Mutations in a nanobody against ribonuclease VapC22

The target was ribonuclease VapC22 from Pseudomonadota.

Target sequence: MNLLLDTHALIWWVEDSPRLPVLAVEAIENADGRVAFSAASIWEIATKLRIGKLKMRRGLGDAVSDLSGRARLEPLAISVEHGRLAGELEGPHTDPFDRMLIAQAQLEGFAVVTSEPIFRHYRVPVVW

Starting nanobody, numbered sequentially along the chain: EVQLVESGGGLVQAGGSLRLSCVASGIDVSKYAMAWYRQPPGNERDWVATILGSLINYADSVKGRFTVSRDNAKNTLYLQMNSLEPEDTATYYCWDIRRDIWGQGTLVTVSS

Predicted structure:
Amino acid sequence: MNLLLDTHALIWWVEDSPRLPVLAVEAIENADGRVAFSAASIWEIATKLRIGKLKMRRGLGDAVSDLSGRARLEPLAISVEHGRLAGELEGPHTDPFDRMLIAQAQLEGFAVVTSEPIFRHYRVPVVW
Amino acid sequence: EVQLVESGGGLVQAGGSLRLSCVASGIDVSKYAMAWYRQPPGNERDWVATILGSLINYADSVKGRFTVSRDNAKNTLYLQMNSLEPEDTATYYCWDIRRDIWGQGTLVTVSS
Repeated sequence: MNLLLDTHALIWWVEDSPRLPVLAVEAIENADGRVAFSAASIWEIATKLRIGKLKMRRGLGDAVSDLSGRARLEPLAISVEHGRLAGELEGPHTDPFDRMLIAQAQLEGFAVVTSEPIFRHYRVPVVW
Repeated sequence: EVQLVESGGGLVQAGGSLRLSCVASGIDVSKYAMAWYRQPPGNERDWVATILGSLINYADSVKGRFTVSRDNAKNTLYLQMNSLEPEDTATYYCWDIRRDIWGQGTLVTVSS
């Protein structure tokens, strides 16, 4: 199963937080496919750090470097196709970061590690 | 108004080939994201492939055996399935992703 972490799951993974549920940790550790994080989540984190809506124990640059260098998580870039579908999705959800993760999961065949029910509304399998 | 109709399913022996068609009306298959999914008997629908513009992605289980293509003049999406295995037995669906519209499916049975 290929997994894409949502923004909160990524933060909690990087910080080794007990807020990340055991089933999510086990899914990430035991995945037999790709485990990824999106550039959209990095954009969201950087934005929220800048405006004071998020605090992290580690600097974002160091956290991302660890994920790309020594962790199993691969960075997932945003493509033109990802951007197009994220904008074109019909339905009620308006959060642009969530819409990007939904589109990437739909186009690349990911289940998402998330507590948010909106992903299932868009037919994205979830792990939590 | 939007309608997707799959066809081309049937019984085939392992190692054989089939081509599935998804004929669309009310949507232009060349313009919007489309996907193939399959539902094995007694299981949930599994992703097979996605196409949008030049992007085409496949599930690992079908890479190298299945090919998505389209004929814009006929407004039709295709799934060419080669080297079929019994595990490929499923009902196959095409999906208009942005509108969440599915066809009714076409059954593929692969015998050993």

All structures and binding outcomes described here were predicted by a model, and none was measured.

Step 1. The mutation L55I, in CDR2, ranked far lower than the starting nanobody, which remained the template for further changes. Leu55 had rested against the target's Glu81, whereas the isoleucine variant could not be placed reliably on the target. The two side chains are equal in size, so branching closer to the backbone may have disturbed the loop.

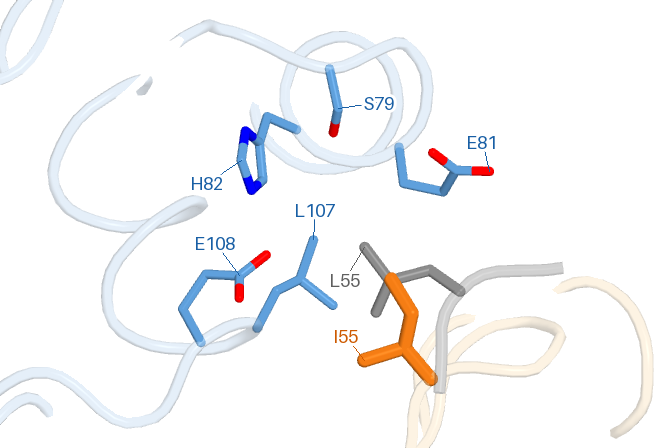
L55I near target Glu81, His82 and Leu107, with the old side chain in gray, the new one in orange and target residues in blue. Dashes in these pictures mark polar contacts in a single prediction; the text goes by what most predictions agree on, which may be fewer bonds.

Step 2. K31E and Y32N, made together in CDR1, gave a predicted gain and were carried forward. Glu31 kept the backbone hydrogen bond to target Arg84 and added a salt bridge to it. Asn32 only grazed Arg84, giving up the tyrosine's contact with target Glu88, and the binder's Arg99 lost its salt bridge to target Glu90. Reversing a positive charge beside an arginine plausibly outweighed these losses, although neither mutation was tested alone.

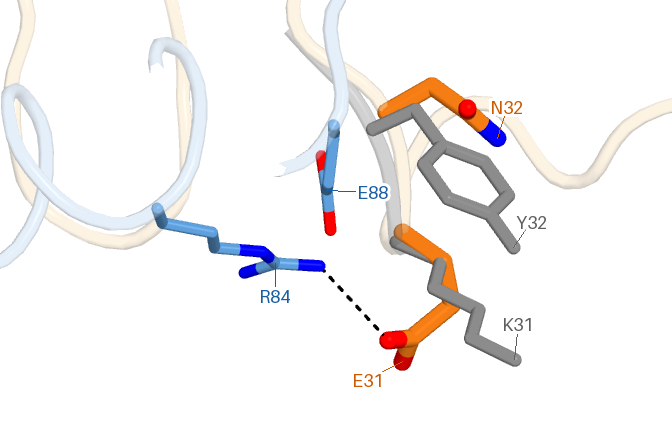
K31E and Y32N with target Arg84 and Glu88.

Step 3. With L52F in CDR2, the design scored far above the template and replaced it. Leu52 had lain against target Glu81, Arg84 and Leu107; phenylalanine retained these neighbours and also reached Leu85. The broader ring probably covered more of the nonpolar surface formed by the leucines and the stems of the charged side chains.

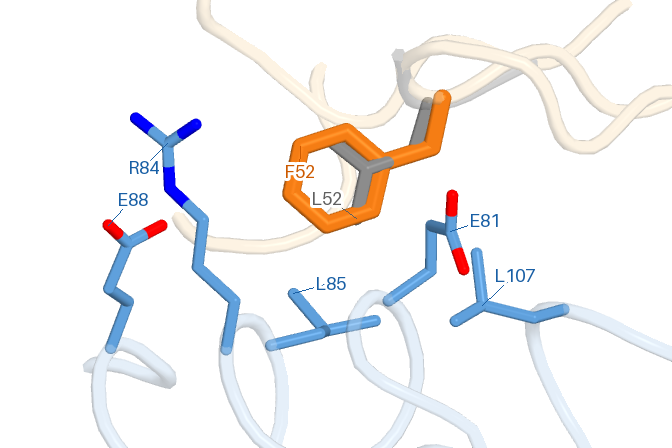
L52F among target Glu81, Arg84, Leu85 and Leu107.

Step 4. The CDR3 pair R98Y and R99H produced a large predicted loss. Arg98 had formed salt bridges with target Glu88 and Glu90, as well as a main-chain hydrogen bond with Glu90. Tyrosine touched target Leu85 and hydrogen-bonded to Glu88 but preserved none of those links, while His99 hardly reached Glu90. Removing positive charge from this acidic patch was a likely cause.

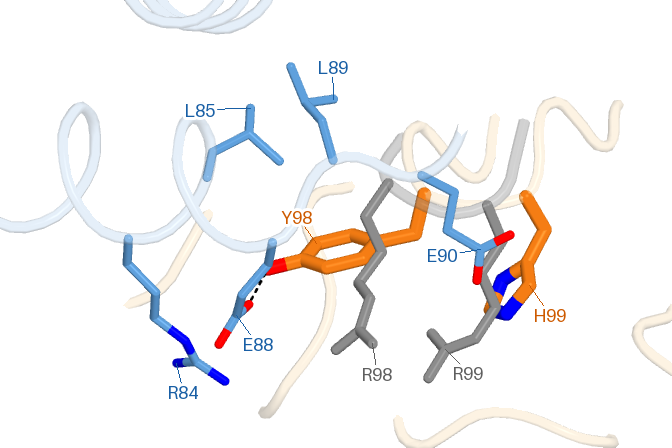
R98Y and R99H beside target Leu85, Glu88 and Glu90.

Step 5. For I97E in CDR3, the predicted effect was strongly negative. Ile97 had sat against target Leu85 and Gln106, and the variant yielded no dependable binding arrangement. A carboxylate is costly to withdraw from water, which may explain its poor fit next to a leucine.

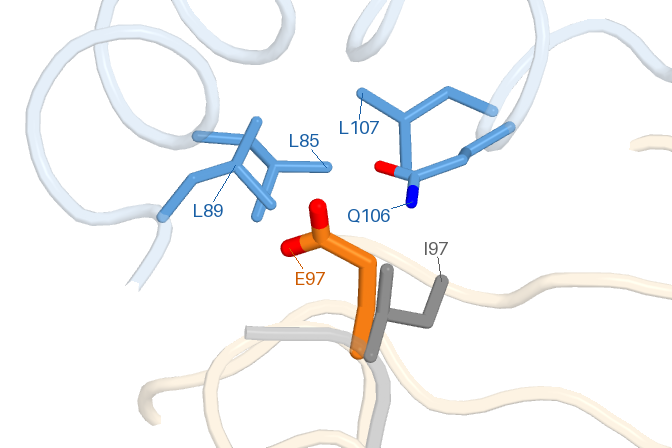
I97E overlaid on the template's pose, near target Leu85 and Gln106.

Step 6. R98L, also in CDR3, was far inferior by the score. Leucine lay along target Glu88, Leu89 and Glu90 without the arginine's salt bridges or backbone hydrogen bond. The binder's Ile97 and Arg99 also lost touch with target Leu85 and Glu90, respectively. Nonpolar contact apparently could not replace charge pairing, even with a new backbone hydrogen bond from binder Ser54 to target Glu81.

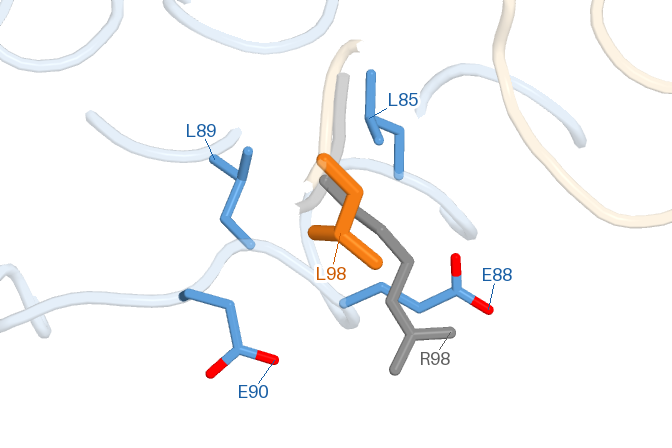
R98L with target Glu88, Leu89 and Glu90.

Step 7. Combining S54E in CDR2 with D100E in CDR3 ranked the design much lower. In the template, Ser54 hydrogen-bonded to target Glu81 and Asp100 formed a salt bridge with target Arg123. The variant's placement was too uncertain to assign contacts. Repulsion between Glu54 and Glu81 was one possibility, and a mismatch from the longer acid at position 100 was another.

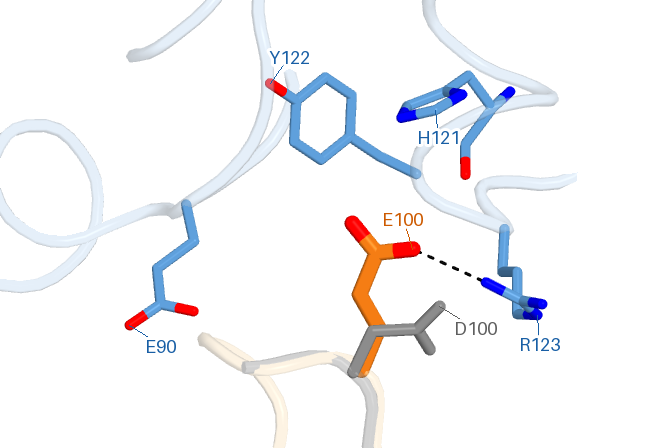
D100E near target His121, Tyr122 and Arg123.

Step 8. I97T scored far below the template. Where isoleucine had fitted against target Leu85 and Gln106, threonine made only glancing contact with them and with Leu89. Together with the glutamate result, this suggested that the CDR3 site needed a sizeable nonpolar side chain.

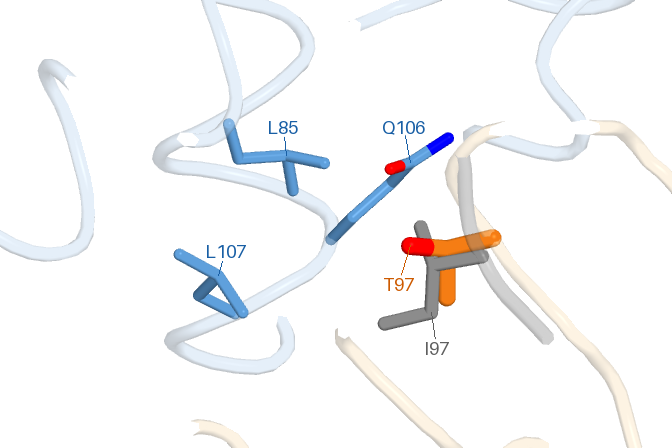
I97T beside target Leu85, Gln106 and Leu107.

Step 9. R99K in CDR3 led to a large predicted loss. Lysine kept the charge but scarcely met target Glu90, on which the arginine had rested. The neighbouring binder residue Arg98 now leaned on Glu90 and lost its main-chain hydrogen bond to it. Arginine's length and shape may therefore have helped to position the loop.

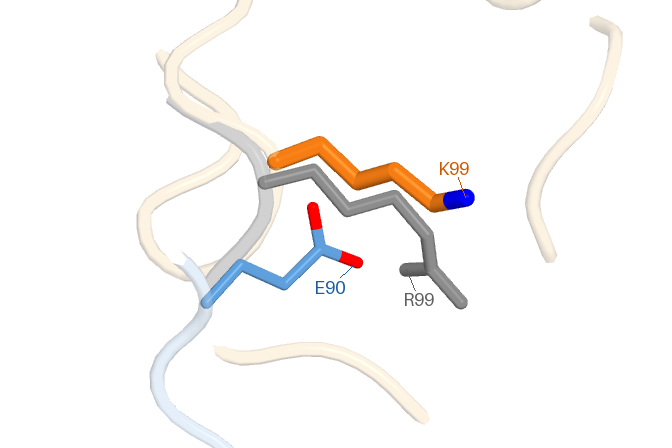
R99K with target Glu90.

Step 10. The predicted effect of T50S with N57D, both in CDR2, was sharply negative. Thr50 had touched target Leu107, while Asn57 had hydrogen-bonded to that residue's backbone and to target Glu108. No trustworthy complex emerged for the variant. Aspartate lacks the amide's hydrogen-bond donor and could repel Glu108, but this step alone could not separate the two mutations.

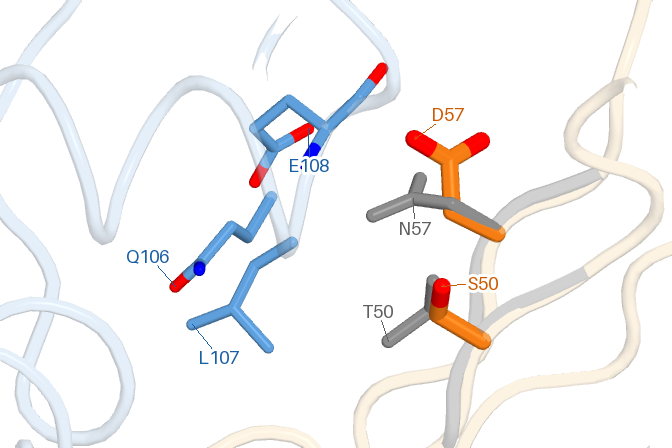
T50S and N57D overlaid on the template's pose, with target Gln106, Leu107 and Glu108.

Step 11. L55P ranked far lower than the template. Leu55 by then touched both Glu81 and Leu107 of the target, whereas proline held no lasting contact. The hydrogen bonds from binder Ser54 to target Glu81 and from binder Asn57 to target Glu108 disappeared too, as might be expected if proline's rigid ring had reshaped CDR2.

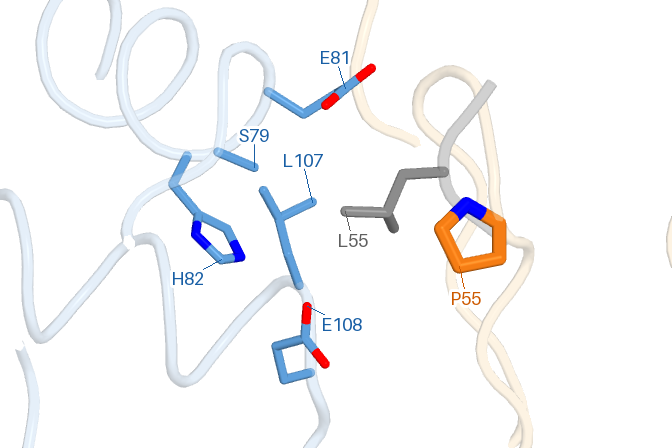
L55P near target Glu81, Leu107 and Glu108.

Step 12. R98K together with D100E, in CDR3, proved much inferior by the score. Lys98 kept the salt bridge to target Glu88 and the backbone bond to Glu90, but no longer paired with the charge of Glu90. Glu100 lost the bridge to target Arg123 and merely brushed His121 and Tyr122. Both charges were conserved, so side-chain geometry seemed to matter, though each mutation's share was unresolved.

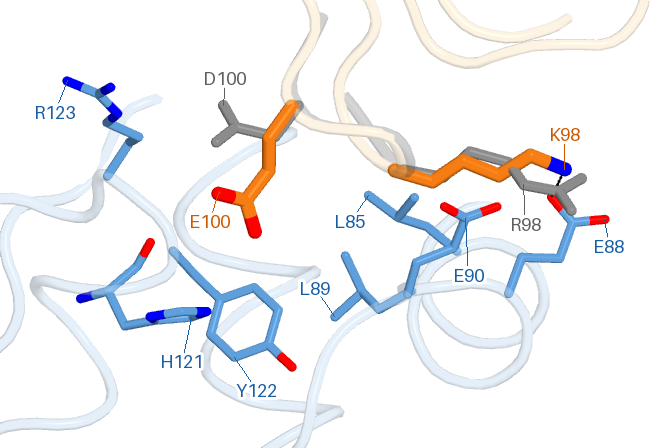
R98K and D100E with target Glu88, Glu90, His121, Tyr122 and Arg123.

Step 13. L55F and N57H in CDR2 brought a large predicted loss. Phe55 extended its contacts to target Glu108, and His57 lay against the same residue without the asparagine's hydrogen bonds. Binder Ser54 lost its bond to target Glu81, while target Glu90 lost its salt bridge with binder Arg98 and its contact with Arg99. The bulkier rings may have shifted the nanobody away from its polar partners.

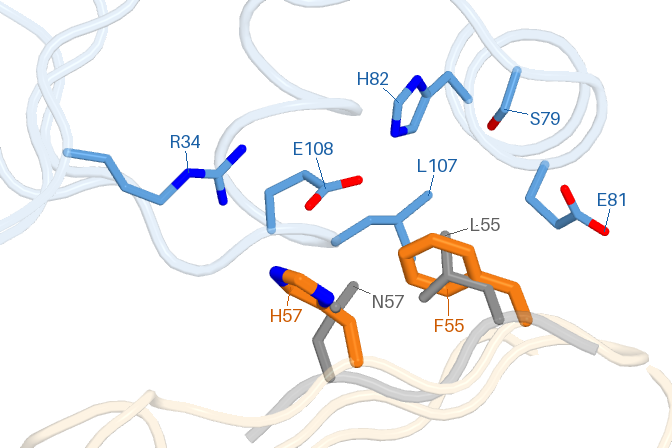
L55F and N57H beside target Glu81, Leu107 and Glu108.

Step 14. T50S on its own scored above the template and was adopted. Serine maintained the CDR2 contact with target Leu107 and hydrogen-bonded to the backbone of Gln106, although binder Leu55 slipped off Leu107. Thr50 had made that bond in the starting design but no longer did in the template, so removing its methyl group perhaps let the hydroxyl realign. The result implicated N57D, alone or in combination, in the loss at step 10.

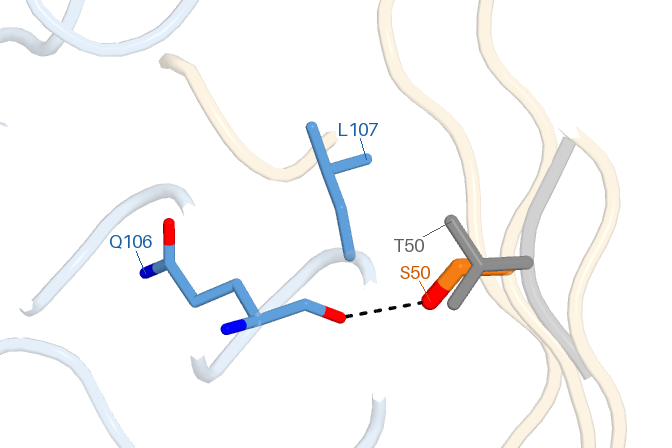
T50S with target Gln106 and Leu107.

Step 15. As a single mutation, L55F ranked far lower than the new template. The ring touched target Leu107 and Glu108 as well as Glu81. However, binder Ser54 lost its hydrogen bond to Glu81, and Asn57 lost both its bond to the Leu107 backbone and its close fit against Glu108. The added surface seemingly came at the expense of more valuable neighbouring interactions.

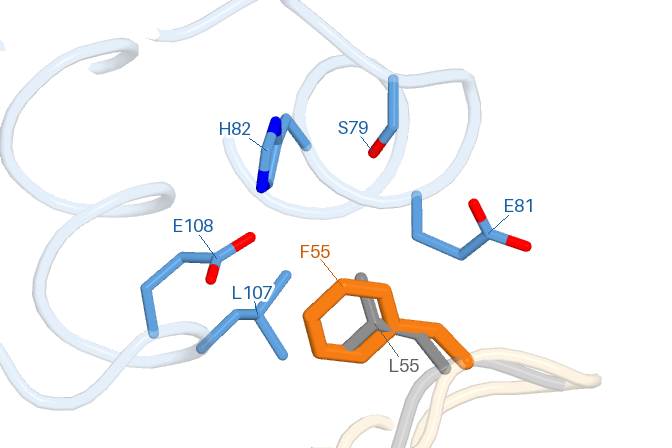
L55F among target Glu81, Leu107 and Glu108.

Step 16. L55D had a strongly negative predicted effect. It put an acid where leucine had rested on target Glu81, and the model found no convincing way to seat the variant. Like charges may have repelled, but the losses with isoleucine, proline and phenylalanine pointed to a requirement for leucine's shape as well.

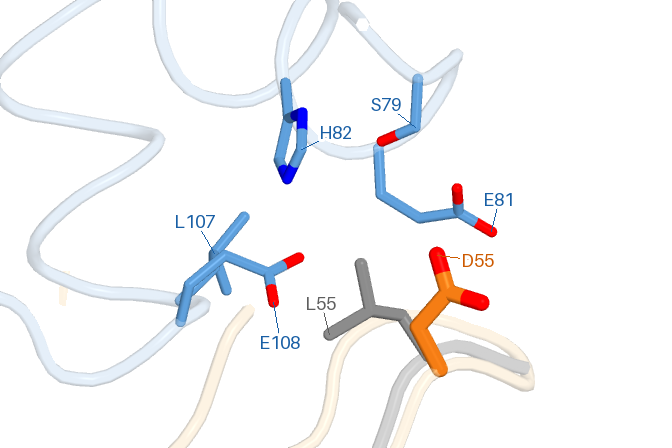
L55D overlaid on the template's pose, near target Glu81, His82 and Glu108.

The best design overall came from step 14. It carried K31E, Y32N, T50S and L52F, scored far above the starting nanobody and had a confidently predicted interface.

Final sequence: EVQLVESGGGLVQAGGSLRLSCVASGIDVSENAMAWYRQPPGNERDWVASIFGSLINYADSVKGRFTVSRDNAKNTLYLQMNSLEPEDTATYYCWDIRRDIWGQGTLVTVSS

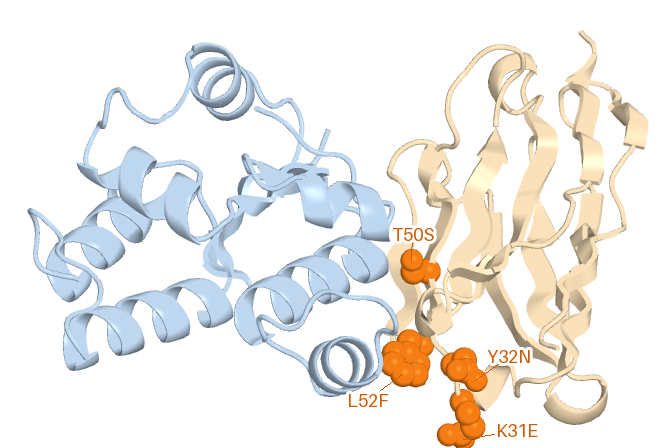
The final complex, with the target in pale blue, the binder in pale orange and side chains changed from the start as orange spheres.

The predictions favored a binder that covered the target's helical Leu85 and Leu107 and matched the charges around them. On the binder, this meant an aromatic ring at position 52, a substantial nonpolar side chain at 97 and leucine at 55. A small hydroxyl at 50 and an amide at 57 reached the target backbone, while Ser54 engaged target Glu81. The binder's Ala33, Trp47, Trp95 and Trp102 also lined the interface but were never varied.

Around that centre, the favored design set binder Glu31 against target Arg84, Asp100 against target Arg123, and arginines at 98 and 99 along the acidic stretch of Glu88 and Glu90. The evidence for positions 31, 32, 54, 57 and 100 came only from paired mutations. The predictions argued against new acids near target Glu81 and Glu108, polar residues at binder position 97, and added bulk or rigidity at 55. They also gave reason to avoid swapping the charged CDR3 residues, even for others of the same charge.